# Nanobody changes against Telomeric repeat-binding factor 2

The target is Telomeric repeat-binding factor 2, possibly just one domain of it. Its site spans strands and loops, mixing tyrosines with polar and acidic residues.

Target sequence: MKKKILSMLLVGTMALSMTACGSGKESGVSEAEYDKVVKERDQYKEELEEIKKKEEESKETKEFKVGETWEVDGKFKVTVNSVIATDYRNQFDESNPAAVYVINYTYENIGLKEDLYVNFESKVVDNAGKVASSYPGDTEKYPESVPTGAFCEAEVTIGVENAGSFKDYVSIYDDDYNEYSAIFNLEVQ

Starting nanobody: QVQLQESGGGLVQAGGSLRLSCAASGTISRLDSMGWYRQAPGKERELVAGIYYDGGTRYADSVKGRFTISRDNAKNTVYLQMNSLKPEDTAVYYCAVIKNGNFYRVEDAAYWGQGTQVTVSS

Here is the predicted structure of the unmutated complex.
Amino acid sequence: MKKKILSMLLVGTMALSMTACGSGKESGVSEAEYDKVVKERDQYKEELEEIKKKEEESKETKEFKVGETWEVDGKFKVTVNSVIATDYRNQFDESNPAAVYVINYTYENIGLKEDLYVNFESKVVDNAGKVASSYPGDTEKYPESVPTGAFCEAEVTIGVENAGSFKDYVSIYDDDYNEYSAIFNLEVQ
Amino acid sequence: QVQLQESGGGLVQAGGSLRLSCAASGTISRLDSMGWYRQAPGKERELVAGIYYDGGTRYADSVKGRFTISRDNAKNTVYLQMNSLKPEDTAVYYCAVIKNGNFYRVEDAAYWGQGTQVTVSS
Repeated sequence: MKKKILSMLLVGTMALSMTACGSGKESGVSEAEYDKVVKERDQYKEELEEIKKKEEESKETKEFKVGETWEVDGKFKVTVNSVIATDYRNQFDESNPAAVYVINYTYENIGLKEDLYVNFESKVVDNAGKVASSYPGDTEKYPESVPTGAFCEAEVTIGVENAGSFKDYVSIYDDDYNEYSAIFNLEVQ
Repeated sequence: QVQLQESGGGLVQAGGSLRLSCAASGTISRLDSMGWYRQAPGKERELVAGIYYDGGTRYADSVKGRFTISRDNAKNTVYLQMNSLKPEDTAVYYCAVIKNGNFYRVEDAAYWGQGTQVTVSS
């Protein structure tokens, strides 16, 4: 993308500069050379539009279930492996949730230069549409920042007021500050 | 709840250094990240640096190589060492707790400090 698109921009700029003088005869450029430059510009323009379209489609918010993988090509993938209800209750926590769920998930940094960190507890909506919060669970599988080519299996614990399925909203930024979002529609196993 | 208190701001000449500290009172989860943000007059608040609980870091391009973020989890404190300061670094610097590890979504910050002024004179 980088060198090929840069070449296309440079070629397009040169062609515009040459035509700005009013005719194709000036500056010693033959009609055949001009036609080749225009054809190459048009081909690169079409390729650029396809790349932009694919990138925009990748940025559309998509929905996933347990076992389905959210992958943004060349960047990352995220899978919720299981969602299990637990009877564990933290003696020092004053909340009284109707259910506590453990979300086991895996994420992989495929091609991001910056480390990847994914947390599933920050934006959770329970079965009745109420915002849920993290719950201090007893798992030791903490999410960790991972470099390119590495993966993490992690667990987070949430407490909900309304038992049943819930939605988990996840956003990830790439190295160019593009935001990718997904909704995980999760059901207890 | 968590309260954040920044310190270490002040007036410094260009090329100088400052070290900011942000102490958190209350319980910080192992899932919580911490970050430094800044806001110059008339501009939006922007990320300066973020740090995950495990020590992994993220920096804005404008400060890479000059600023270093660190944290002491036993003290619930995050630091920003600012070297080679420039007049364009002049801003109010804010400490934040970020629960989802996504430092670029300013609206996702769970807690903010009151801010400390950093002024870099030419």

All structures and binding outcomes here are computed predictions, not measurements. Residues are numbered sequentially along each chain, without an antibody numbering scheme. Each variant changes the nanobody's binding loops (CDRs) and is compared with the best design so far.

## R105F

What happens when phenylalanine replaces arginine in CDR3?

Result: The change is predicted to weaken binding greatly, leaving no reliable pose. Binder Arg105 forms a salt bridge with target Glu179, hydrogen-bonds to target Ser171 and rests on target Tyr173, despite the nearby positive target Lys123. Phenylalanine can make neither polar interaction, which may explain the loss.

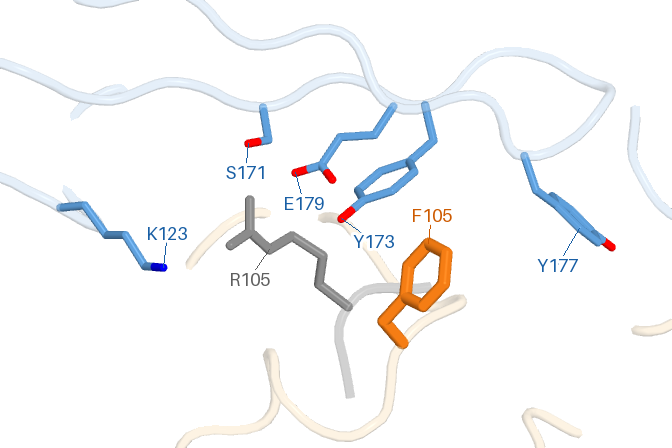
R105F near target Lys123, Ser171, Tyr173 and Glu179, with the old side chain gray, the new one orange and target residues blue. Each close-up shows one of several predicted models, with close polar atoms joined by dashes; some don't hold up in repeat predictions, and the text doesn't count them.

## L31Y

How does tyrosine compare with leucine in CDR1?

Result: The modelled interaction gets stronger, and L31Y is carried forward. Like leucine, binder Tyr31 lies against target Glu121, Tyr142 and Pro143 and bonds through its backbone to target Tyr117. It adds contact with target Val156, a hydrogen bond to the target Glu155 backbone, and one from its own backbone to target Asn119. The longer, hydroxyl-tipped ring probably fills this patch better. Elsewhere, binder Asp108 gains a salt bridge with target Lys123, while binder Asn100 leaves target Ser122.

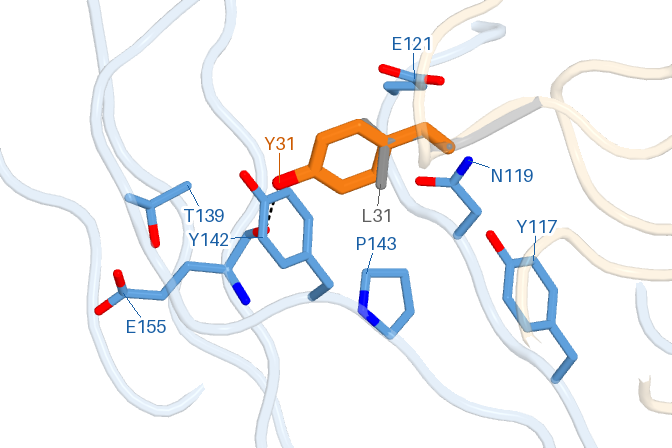
L31Y beside target Tyr117, Asn119, Tyr142, Pro143 and Glu155.

## K99D and Y104P

What follows from a charge reversal and a proline in CDR3?

Result: This variant is predicted to bind better, and both changes are kept. Binder Asp99 retains lysine's backbone hydrogen bond to target Asn119 and adds one to target Ser122. Binder Pro104 keeps tyrosine's contact with target Tyr173 but gives up target Tyr177, which framework Leu47 now touches. Binder Arg58 switches its hydrogen bond from the backbone of target Asp115 to that of Asp175. Proline may stiffen the loop, but neither change can be credited alone.

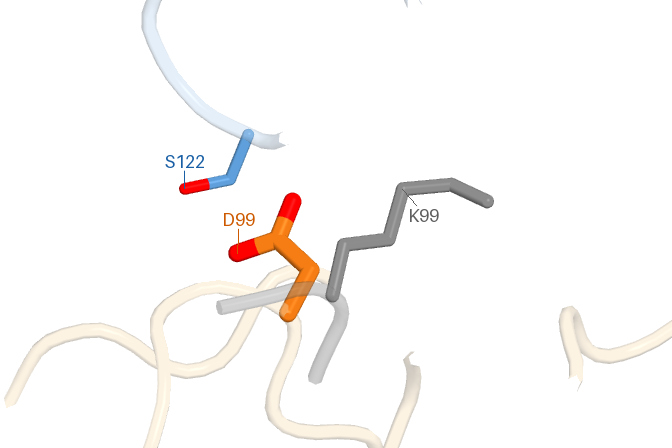
K99D beside target Ser122.

## G56D and D108W

What about aspartate in CDR2 with tryptophan in CDR3?

Result: Predicted binding weakens sharply, with no dependable placement. Binder Gly56 only grazes target Ser145, while binder Asp108 hydrogen-bonds to target Tyr173 near the similarly charged target Glu179. Tryptophan removes that repulsion but may be too bulky, and losing glycine could strain CDR2.

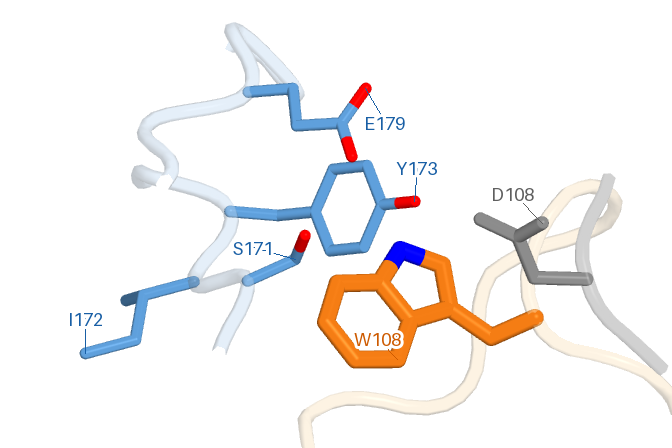
D108W near target Ser171, Tyr173 and Glu179.

## R58K and N102S

How do conservative changes in CDR2 and CDR3 fare?

Result: The pair is predicted to bind far worse, and its position is uncertain. Binder Arg58 forms a salt bridge with target Glu114 and hydrogen-bonds to target Tyr177 and the Asp175 backbone. Binder Asn102 pairs backbones with target Tyr117 and bonds to the target Tyr173 backbone. Lysine lacks arginine's broad bonding group and serine has less reach than asparagine, so either could be responsible.

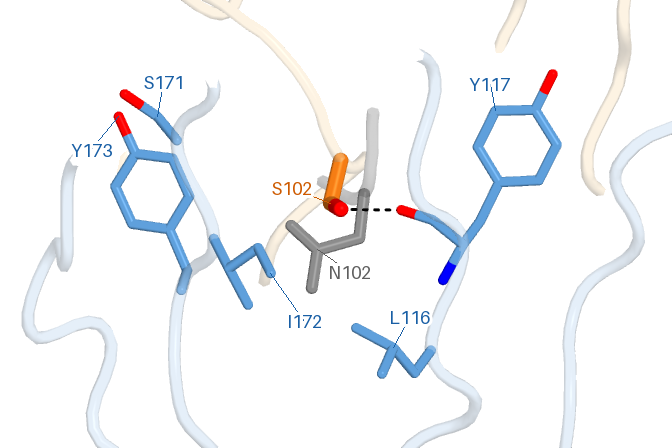
N102S near target Tyr117, Ser171 and Tyr173.

## R30N, D32Y and G101S

What do these changes across CDR1 and CDR3 bring?

Result: Together they are predicted to strengthen binding, and all are carried forward. Binder Arg30 rested on target Tyr142, whereas Asn30 hydrogen-bonds to target Glu121 and the Tyr135 backbone. Binder Tyr32 makes no lasting contact, but removes an acid that sat near target Glu121, which binder Ser29 and the Tyr31 backbone now engage. Binder Ser101 bonds to the backbone of target Asn119, a residue glycine only brushed. Less repulsion and new hydrogen bonds plausibly help, though their shares are unknown.

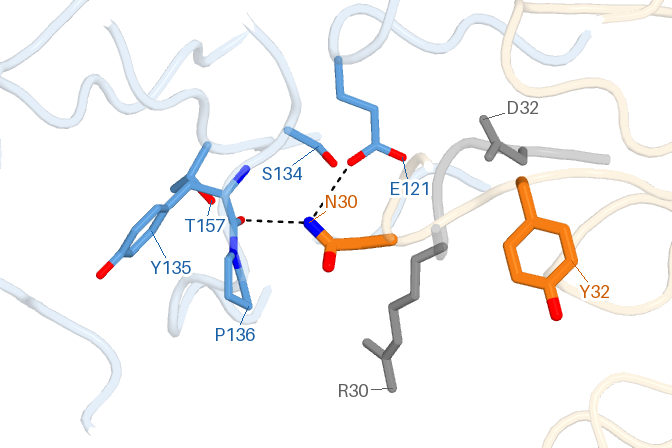
R30N and D32Y near target Glu121, Tyr135 and Pro136.

## S101Y

What does an aromatic ring do at this CDR3 position?

Result: The modelled interaction becomes much weaker, without a trustworthy pose. Binder Ser101 hydrogen-bonds to the target Asn119 backbone. Tyrosine also carries a hydroxyl, but much farther out, and its ring probably crowds a spot that accepts glycine or serine.

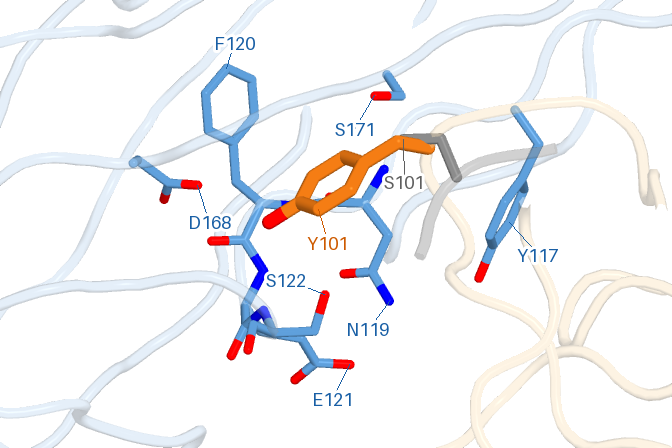
S101Y near target Tyr117, Asn119 and Ser122.

## N30Q and Y52V

How does a longer amide in CDR1 combine with valine in CDR2?

Result: A large weakening of binding is predicted, and the docking is unresolved. Binder Asn30 links target Glu121 and the Tyr135 backbone, while binder Tyr52 lies against target Tyr117 and Ser145. Glutamine may misplace the amide, and valine offers less surface; the effects cannot be separated.

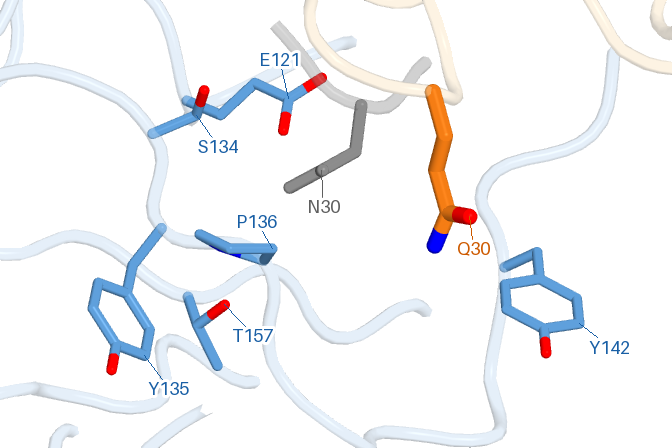
N30Q near target Glu121, Tyr135 and Tyr142.

## S101V and P104L

What happens with branched hydrophobic residues in CDR3?

Result: This variant is expected to bind much worse and finds no convincing position. Valine lacks the hydroxyl with which binder Ser101 can bond to the target Asn119 backbone. Leucine might touch target Tyr173 as binder Pro104 does, but would free the backbone. Crowding or a looser loop could be the cause.

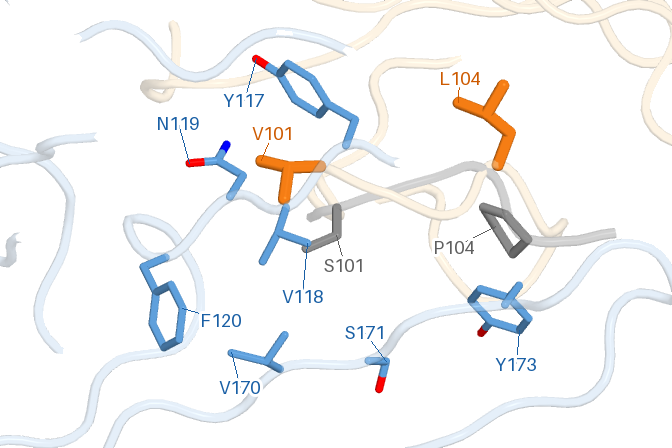
S101V and P104L near target Asn119, Ser171 and Tyr173.

## Y31L, Y52D and N102L

How does one change in each CDR play out?

Result: The modelled interaction weakens severely, and no pose is credible. Binder position 31 reverts to the less favored leucine, which did not reach target Val156. Binder Asp52 replaces the ring against target Tyr117 with a charge, and binder Leu102 lacks an amide for the target Tyr173 backbone. Leucine at 31 docked earlier, so the other changes probably contribute.

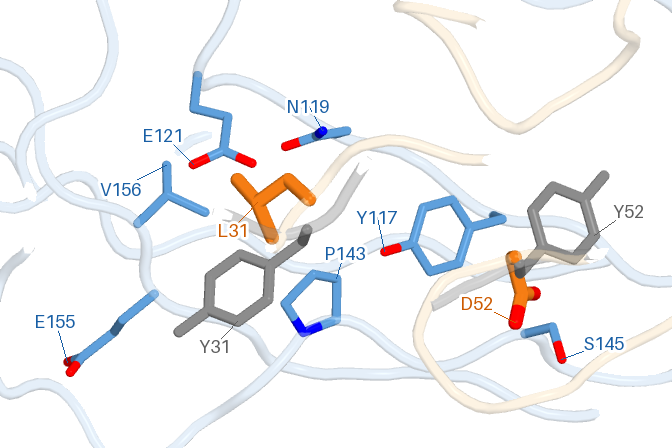
Y31L and Y52D near target Tyr117, Pro143, Ser145 and Val156.

## Y32M, Y52K and R105L

What if two tyrosines and an arginine are replaced across the CDRs?

Result: These changes are predicted to weaken binding heavily, leaving the arrangement in doubt. Binder Tyr32 has no persistent contact, but binder Tyr52 covers target Tyr117 and Ser145, and binder Arg105 now leans on target Tyr177. Lysine and leucine may reproduce those surfaces poorly, though no single cause is isolated.

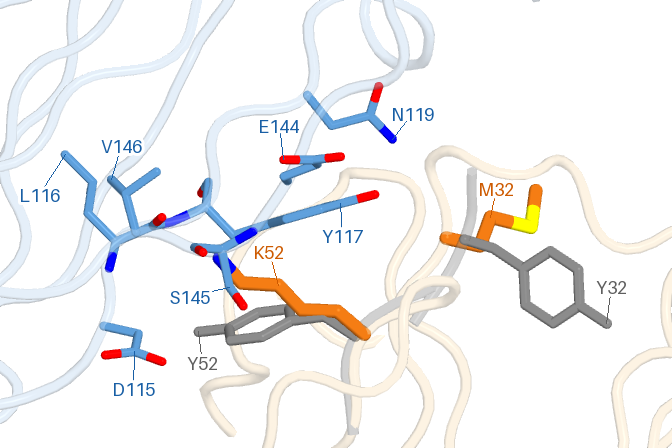
Y52K and Y32M near target Tyr117, Asn119 and Ser145.

## S33P, D99K and S101N

How does proline in CDR1 fare alongside lysine and asparagine in CDR3?

Result: Much weaker binding is predicted, with no settled pose. Binder Ser33 just brushes target Tyr117, binder Asp99 bonds through its backbone to target Asn119 and Ser122, and binder Ser101 bonds to the target Asn119 backbone. Lysine at 99 docked earlier, so distortion by proline or crowding by asparagine may matter more.

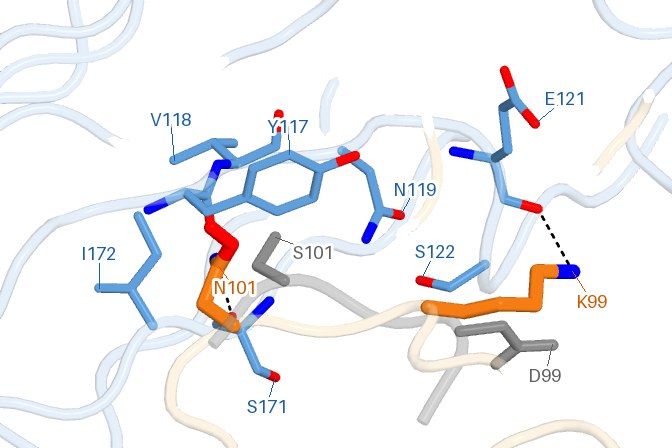
S101N and D99K near target Asn119, Glu121 and Ser122.

## S33M

What does methionine do in place of this CDR1 serine?

Result: On its own, it is predicted to weaken binding drastically, leaving placement unclear. Binder Ser33 scarcely meets target Tyr117, so lost contacts do not explain this. The position may need a small residue for clearance or loop shape.

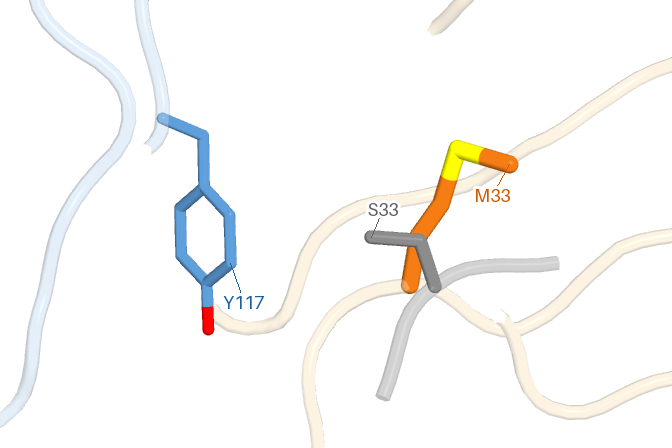
S33M beside target Tyr117.

## Y31I

How does isoleucine compare with tyrosine in CDR1?

Result: The modelled interaction gets far weaker, and the pose is unreliable. Binder Tyr31 spreads over target Glu121, Tyr142, Pro143 and Val156, with backbone bonds to target Tyr117 and Glu121. Since leucine docked in the starting design, a missing ring may not be the whole explanation: isoleucine's branch near the backbone could disturb those bonds.

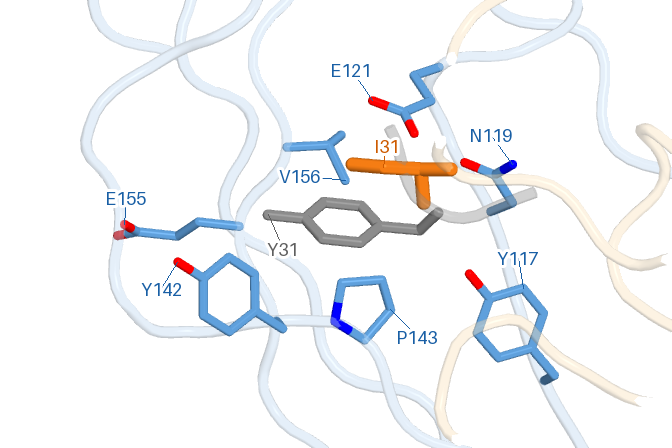
Y31I near target Tyr117, Glu121, Tyr142, Pro143 and Val156.

## S29G and S101L

What follows when serines in CDR1 and CDR3 become glycine and leucine?

Result: The variant is predicted to bind far worse, although it still docks. Binder Gly29 loses serine's hydrogen bond and packing with target Glu121. Binder Leu101 merely skims target Asn119 and Ser122, without serine's hydrogen bond. Binder Asn102 also loses its backbone pairing with target Tyr117, and binder Arg58 its bonds to target Asp175 and Tyr177, suggesting a wider shift.

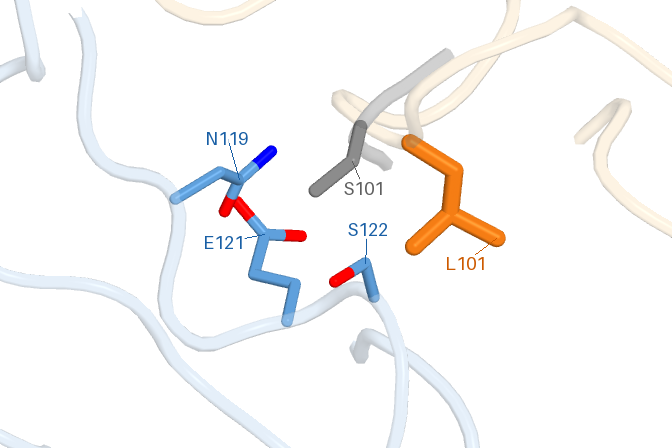
S101L near target Asn119, Glu121 and Ser122.

## What the target wants

The best design overall carries R30N, L31Y, D32Y, K99D, G101S and Y104P. It is predicted to bind far better than the start, with a confidently modelled interface.

Final nanobody: QVQLQESGGGLVQAGGSLRLSCAASGTISNYYSMGWYRQAPGKERELVAGIYYDGGTRYADSVKGRFTISRDNAKNTVYLQMNSLKPEDTAVYYCAVIDNSNFPRVEDAAYWGQGTQVTVSS

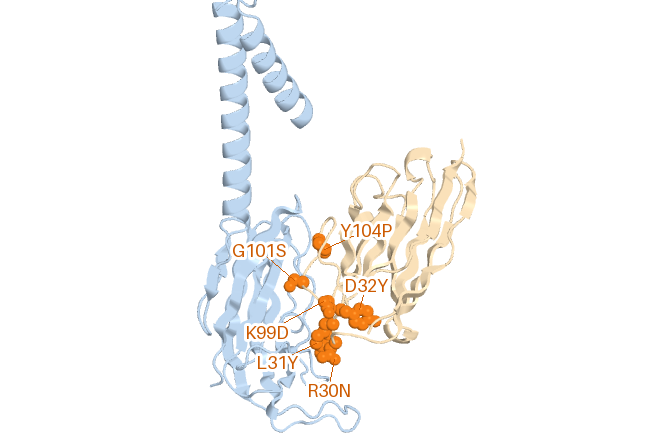
The final complex, with the target pale blue, the binder pale orange and side chains that differ from the start as orange spheres.

In CDR1, the predictions favor tyrosine at 31 against target Tyr142, Pro143 and Val156, with Ser29 and Asn30 as neutral hydrogen-bond partners for target Glu121. In CDR2, they retain aromatic Tyr52 on target Tyr117, Asp54 bonding to target Ser145, and Arg58 reaching target Glu114, Asp175 and Tyr177. In CDR3, they favor Asp99 and a small Ser101 along target Asn119, Asn102 bonding to target backbone, and Pro104, Arg105 and Asp108 around target Tyr173 and Tyr177.

Single changes support Tyr31 and Arg105 directly, and argue against isoleucine at 31, methionine at 33, tyrosine at 101 and phenylalanine at 105. The other preferences are less certain, resting on combined changes or contacts alone. Overall, the predictions favor avoiding bulk at binder positions 33 and 101, an acid at 32, and hydrophobic replacements for side chains that make hydrogen bonds.